Mutating a minibinder against polyribonucleotide nucleotidyltransferase

The target is polyribonucleotide nucleotidyltransferase from Pentapetalae, possibly a single domain of it.

Target sequence: MSKCSPPPSKMLSKYAPLIHVMKVKPEKINLIIGSGGKKVKSIIEETGVEYIDTQDDGIVKITAKDQSSLEKSKAIISKLTMVPTVGDIYRERQRK

Starting binder sequence: SSGSSSKEIFLEMLRNKVRKFIKEVKEKGIKKDSPEYKKKYKILIGFANQYGDDDIKKKVKKEIKKNL

This is the structural model for those sequences.
């Protein structure tokens, strides 16, 4: 009997977390974490990722149960860390 | 079953980060009231709080105080 579960089995996607590694400027790690960890907690709650591992050297590892959560968290983190901190020099309106 | 949760993996990483912090403070002689200590400590506590579980944060603070 060579038949297994239906071809598009969801068991692995449900129990096999996705991991994404990205690099941000080390000084931006604080923006991801936020005061007392409030920002990283908010990111997890908003996106549904499992956890976010931040390292001093700017490496960020995102563990998520699905691609949608992963992509949402990547977008938030990228926006937090690719823009100047508040109070820095504003150059242009490069939104959109 | 589901005993290997992402929270357990997170706690293992946190324990490793706490151990590294304590080791670095001891090796470099970083004073508890120095800016370098406070910066590293704040980042570590923030990481510990990513689930919003105050027990985790308190345990990290206690472990650091015991060793430093």
């Amino acid at each position: 009997m060579s038949k297994c579960s239906p071809p598009p089995s969801k068991m692995l996607s449900k129990y096999a977390p996705l991991i994404h590694v990205m690099k941000v400027k080390p000084e931006k790690i604080n923006l991801i974490i936020g005061s007392g960890g409030k920002k990283v907690k908010s990111i997890i709650e908003e996106t549904g990722v499992e956890y976010i591992d931040t390292q001093d050297d700017g490496i960020v590892k995102i563990t998520a149960k699905d691609q949608s959560s992963l992509e949402k968290s990547k977008a938030i983190i990228s926006k937090l860390t690719m823009v100047p901190t508040v109070g820095d020099i504003y150059r242009e309106r490069q939104r959109k | 079953s589901s005993g290997s949760s992402s929270k357990e993996i997170f706690l293992e990483m946190l324990r490793n980060k706490v151990r590294k912090f304590i080791k670095e403070v001891k090796e470099k002689g970083i004073k508890k009231d120095s800016p370098e200590y406070k910066k590293k400590y704040k980042i570590l506590i923030g990481f510990a709080n990513q689930y919003g579980d105050d027990d985790i944060k308190k345990k990290v603070k206690k472990e650091i105080k015991k060793n430093l």

All structures and binding changes described here are computed predictions, not laboratory measurements.

Introducing F10M into the starting binder keeps its predicted affinity about the same. On the binder's first helix, phenylalanine and methionine both rest against target Y51, suggesting that this contact does not require an aromatic ring. Elsewhere, binder K39 gains contact with target D56, while contacts with target E50 and Y51 are lost. The starting sequence remains the best design so far.

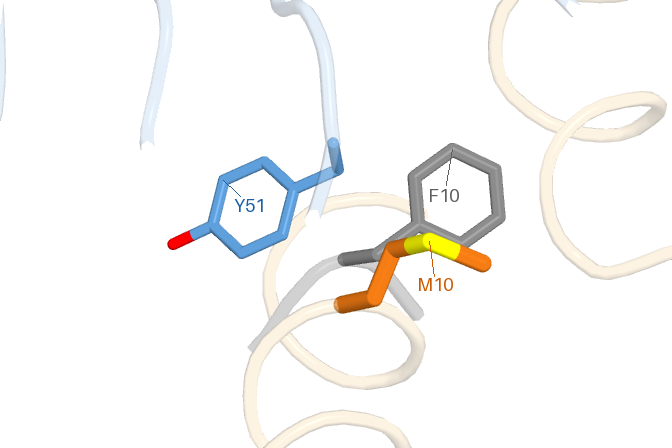
F10M beside target Y51, with the old side chain gray, the new one orange and target residues blue. Only one of the repeated predictions is pictured each time, with dashes for its possible hydrogen bonds; the text follows the consensus of the predictions, so the two can differ.

Owing to G46V, the modelled complex weakens. The glycine, on the second helix, only grazes target I33, G36, G37 and V40. Valine presses against target I33 and G37, but binder N49 loses its hydrogen bond to target G36, and binder Q50 loses contact with target V40 and Y51. The added bulk probably disturbs a close fit, and glycine stays.

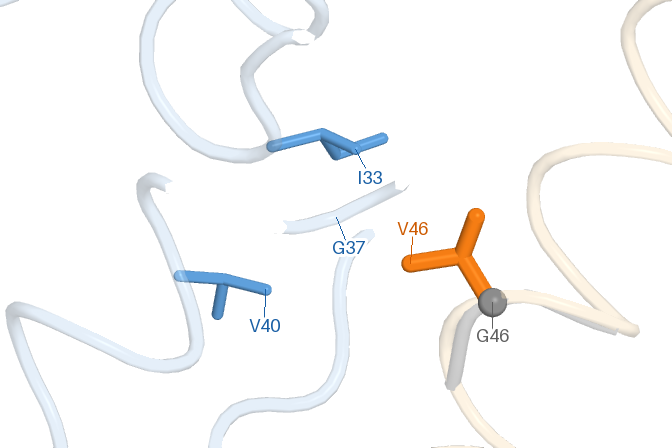
G46V with target I33, G37 and V40, the old binder overlaid on the new pose.

Introducing Y51S is expected to leave binding about as it is. Binder Y51, on the second helix, hydrogen bonds to the backbone of target E50, whereas serine makes no lasting contact. Some packing against the target's own Y51 also goes, but new contacts with target P26, N30 and I52 may compensate. The mutation is not kept.

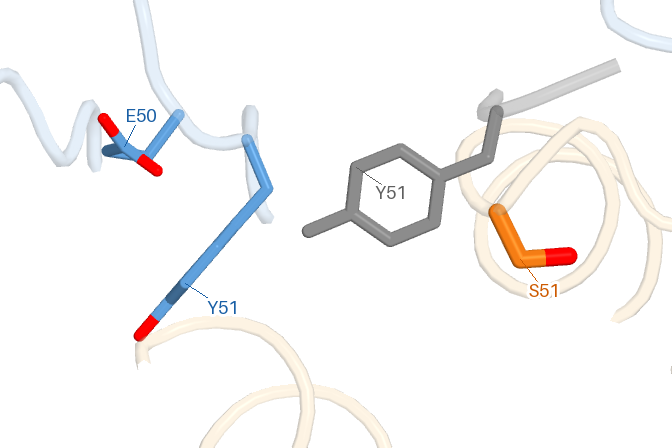
Binder mutation Y51S with target E50 and Y51.

Introducing Q50M sharply lowers the binder's predicted affinity. This second-helix glutamine lies against target V40, I44 and Y51 and hydrogen bonds to the backbone of target I52. With methionine, the binder cannot be placed reliably. Methionine could suit the hydrophobic neighbors but has no amide, so the missing hydrogen bond is a likely cause. Glutamine stays.

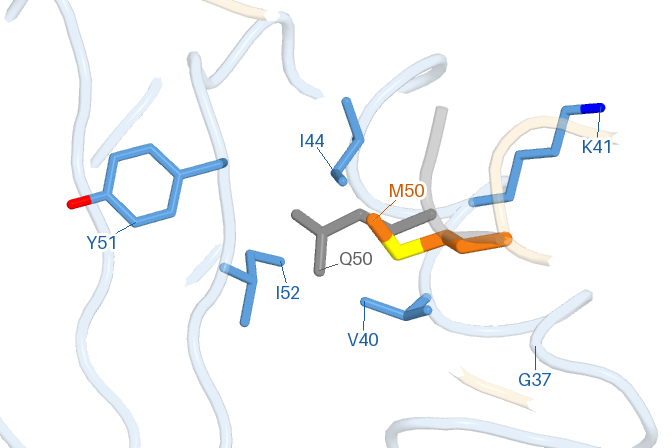
Q50M among target V40, I44, Y51 and I52.

With S5Y, the modelled complex strengthens. Neither serine nor tyrosine at this first-helix position touches the target consistently. A hydrogen bond appears between binder S2 and target K65, so the effect may be indirect, but the tyrosine's own contacts do not explain it. This becomes the best design so far, and S5Y is carried forward.

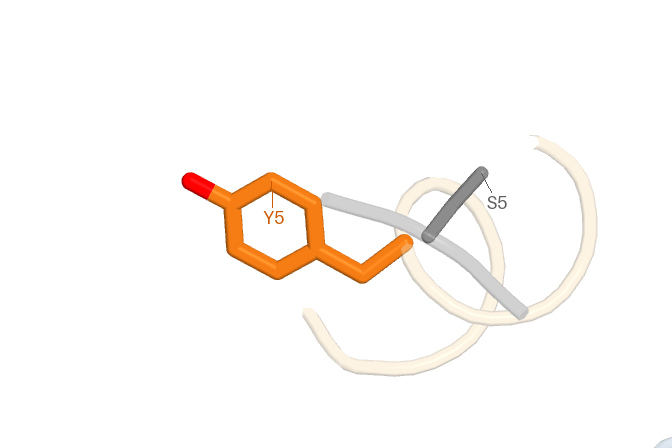
S5Y, with no target residue near enough to draw.

Introducing F10W is predicted to leave binding essentially unchanged. Tryptophan meets target Y51 as phenylalanine does, and binder K39 picks up contacts with target P26 and D56 without clear benefit. Binder position 10 seems to accept various large hydrophobic side chains. The mutation is set aside.

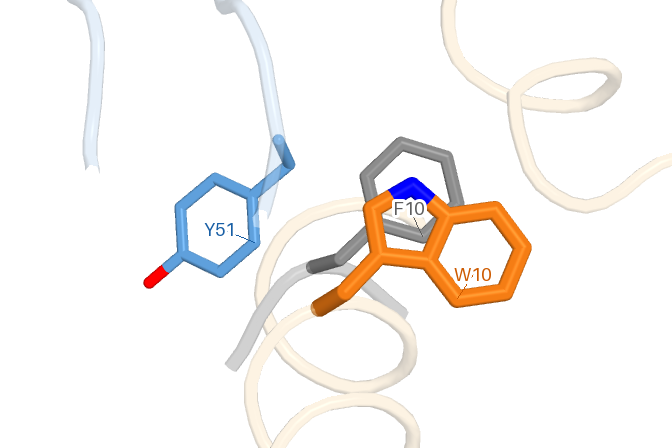
F10W beside target Y51.

Introducing S2V/K40F/G52I greatly lowers predicted affinity, leaving no dependable binding arrangement. Beforehand, binder S2 on the first helix hydrogen bonds to target K65, binder K40 on the second forms a salt bridge with target D56, and binder G52 in a loop brushes target K41. The hydrophobic replacements cannot make those polar bonds, and isoleucine may strain the loop. The blame cannot be apportioned, and none is kept.

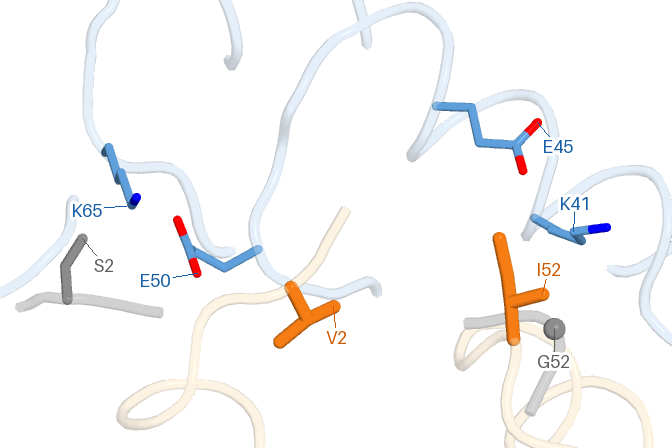
S2V and G52I overlaid on the earlier design's pose, with target K41, E45, E50 and K65.

Owing to Y51E, the computed complex weakens. The hydrogen bond to the backbone of target E50 disappears, as does the contact between binder I9 and target Y51. Serine loses these too without a penalty, though in the starting design, so charge is the likelier explanation: glutamate may be repelled by target E50. The binder keeps its tyrosine.

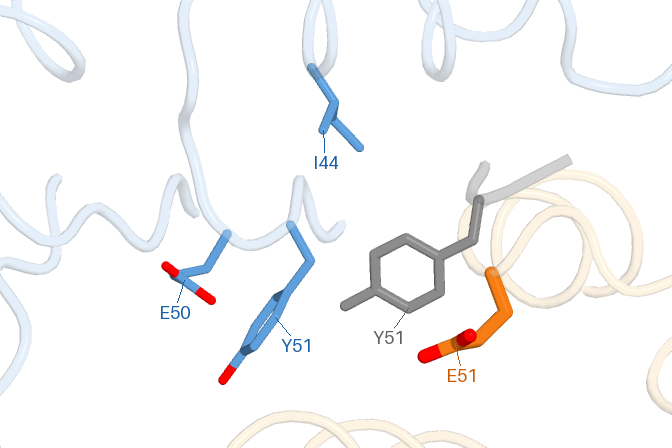
Binder mutation Y51E with target I44, E50 and Y51.

Introducing N49A is expected to raise binding. This second-helix position trades a hydrogen bond to the backbone of target G36 for packing against target G37. Binder K57, on the third helix, now bonds to that G36 backbone, and binder K39 engages target D56. A small side chain plausibly fits this glycine-rich target loop better. N49A joins S5Y in the best design so far.

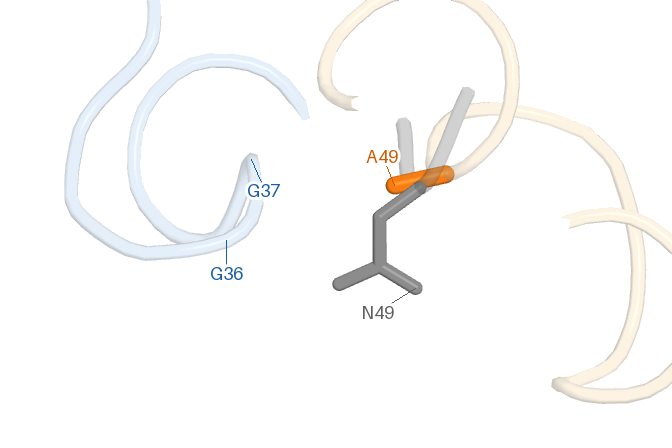
N49A beside target G36 and G37.

Introducing M13S lowers the binder's predicted affinity. Methionine reaches from the first helix to the ring of target Y51, while the short, polar serine only skims target D53. Losing hydrophobic cover over that ring probably accounts for the decline, and methionine is retained.

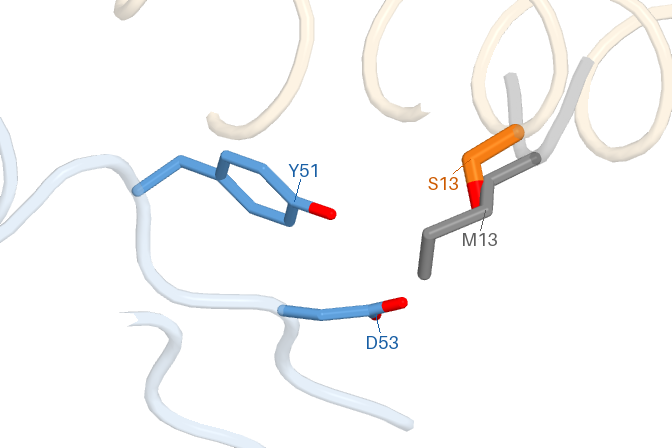
M13S with target Y51 and D53.

With Q50M, now made alongside S5Y/N49A, the modelled complex again weakens severely. Here glutamine nestles against target V40, I44 and I52 and still bonds to the I52 backbone, while the methionine variant has no convincing placement. The same result in two backgrounds supports a need for the amide, and glutamine stays.

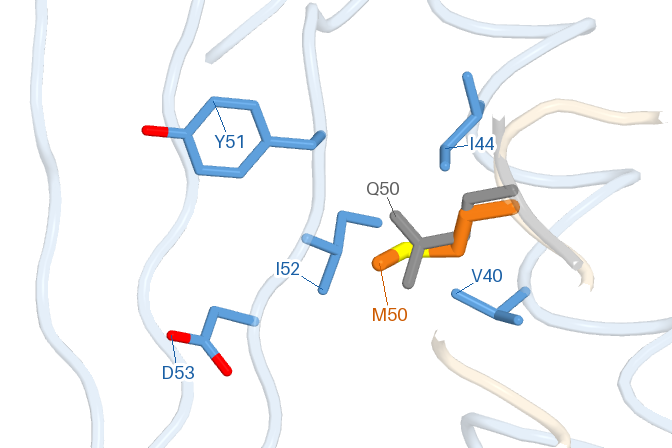
Q50M with target V40, I44, Y51, I52 and D53.

Introducing S6R/F10M/K39F is predicted to raise binding. On the first helix, arginine replaces serine's hydrogen bond to target E50 with one to its backbone and also lies along that residue. Binder M10 preserves the contact with target Y51. On the second helix, F39 gives up lysine's backbone hydrogen bonds to target P26 and D56 and sits against target I29, N30 and D56. F10M alone was neutral earlier, which hints that the added packing at binder position 6 or 39 matters, but neither is isolated. All three enter the best design so far.

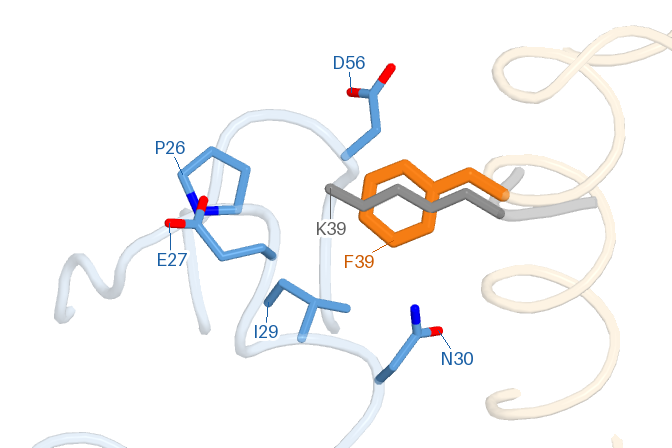
K39F with target P26, I29, N30 and D56.

Introducing M13I/F39K/I43Y lowers predicted affinity steeply, and the binder finds no reliable position. Before the change, binder M13 covers target Y51, binder F39 meets target I29, N30 and D56, and binder I43 on the second helix fits among target I29, I33, Q55 and D56. Tyrosine may be too large there, while the other mutations may cost packing. Their effects cannot be separated, and all are dropped.

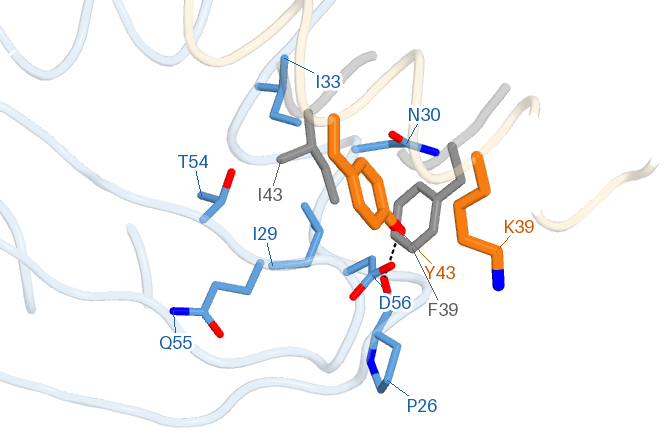
I43Y and F39K with target I29, N30, I33, Q55 and D56.

Owing to K17Y, the computed complex becomes far weaker. The lysine on the first helix forms a salt bridge with target D53, and with tyrosine the binder's placement is uncertain. Loss of the positive charge is a likely reason, although the ring's bulk could contribute. Lysine stays.

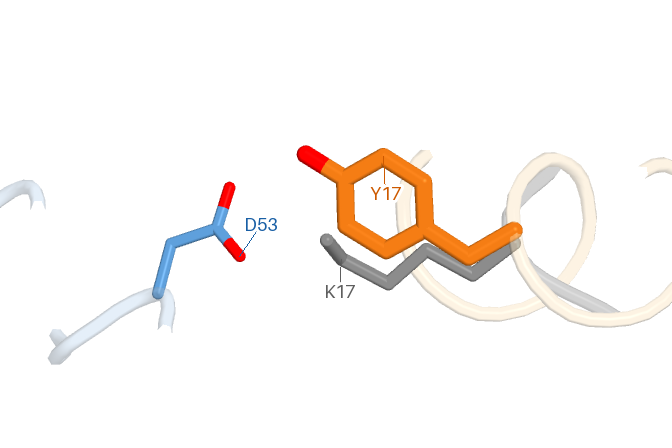
K17Y overlaid on the earlier design's pose, with target D53.

Introducing E12R/K66R is expected to raise binding. Neither position, on the binder's first and third helices respectively, holds a steady contact before or after, so the contacts do not explain the gain. A more positive binder might suit the acidic target residues E50, D53 and D56, but that is conjecture. Both mutations pass into the best design so far.

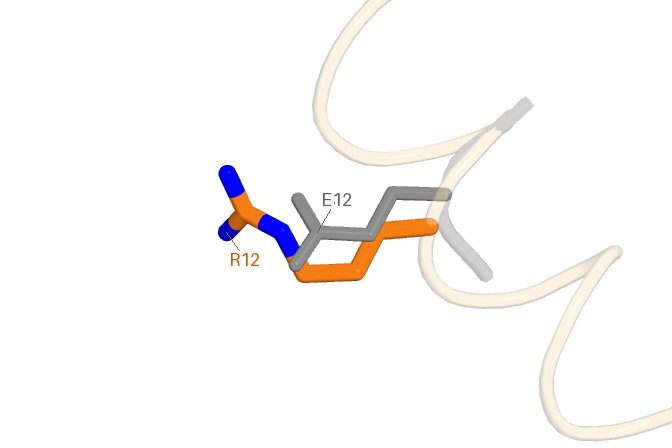
E12R, with no target residue near enough to draw.

Introducing P35A/K42N/E63Y greatly lowers predicted affinity, with no trustworthy arrangement of the complex. Of the original residues, only binder K42 on the second helix touches the target consistently, at N30 and I33, and the shorter asparagine may not reach. Changing the binder's loop residue P35 or third-helix E63 could also disturb its fold, so the cause remains open. None is kept.

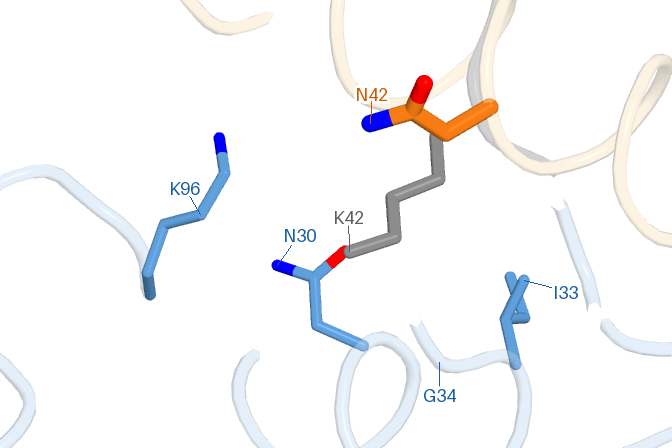
K42N overlaid on the earlier design's pose, with target N30, I33, G34 and K96.

With I43F, the modelled complex weakens drastically. Isoleucine fits against target I29, I33, Q55 and D56, whereas the phenylalanine variant cannot be positioned with confidence. Both side chains are hydrophobic, so shape is probably the issue, consistent with the earlier design containing I43Y. Isoleucine is retained.

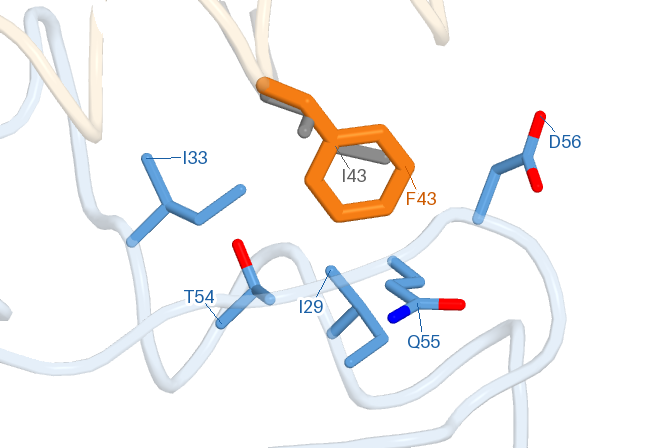
I43F among target I29, I33, T54, Q55 and D56.

Introducing K17V is predicted to lower binding sharply. Valine cannot form the salt bridge with target D53, and no settled binding position emerges. Since small valine and large tyrosine fare alike, the loss of lysine's charge and reach is a better explanation than crowding. Lysine stays.

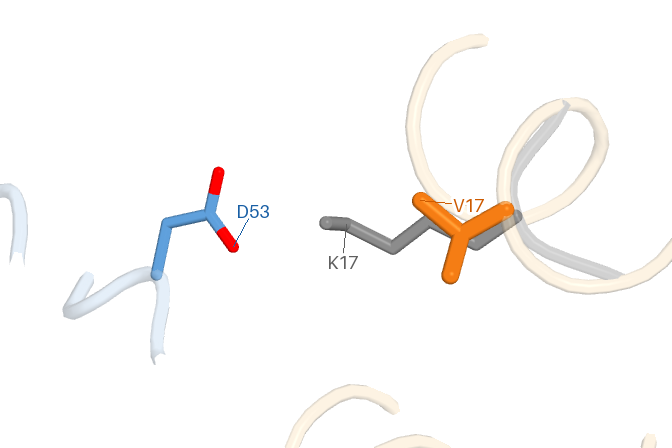
K17V overlaid on the earlier design's pose, with target D53.

The best design overall carries S5Y/S6R/F10M/E12R/K39F/N49A/K66R. It is predicted to bind far better than the start, and its interface is modelled with confidence.

Final binder sequence: SSGSYRKEIMLRMLRNKVRKFIKEVKEKGIKKDSPEYKFKYKILIGFAAQYGDDDIKKKVKKEIKRNL

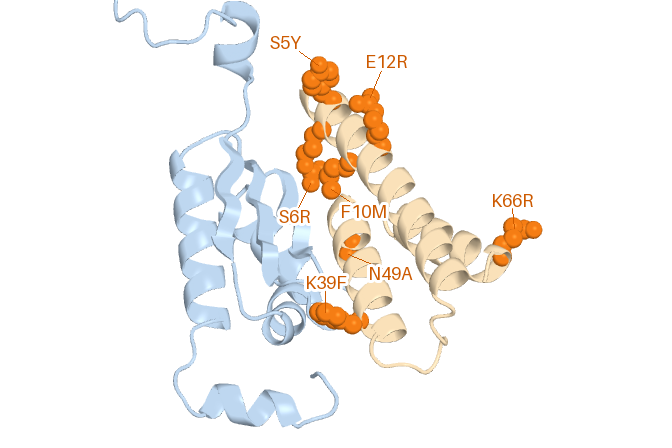
The final complex, with the target pale blue, the binder pale orange and side chains that differ from the start as orange spheres.

The predictions favor a binder whose second helix fits closely against this target. Binder Q50 bonds to the backbone of target I52 while lying against target V40 and I44, and binder I43 fits beside target I29 and I33. Small residues, binder G46 and A49, suit the target's G36 and G37 loop. Around these, binder F39 and K42 meet target I29, N30 and I33, and binder K40 pairs with target D56, although their individual contributions are untested.

On the first helix, the predictions favor lysine at position 17 opposite target D53, and hydrophobic cover for target Y51 from methionine at 13 and a large side chain at the more tolerant position 10. Binder R6 adds a salt bridge with target E50. Binder Y5, R12 and R66 accompany predicted gains without steady contacts. The changes to avoid in the binder are methionine at 50, uncharged replacements at 17, aromatic rings at 43, added bulk at 46, a short polar residue at 13 and a negative charge at 51.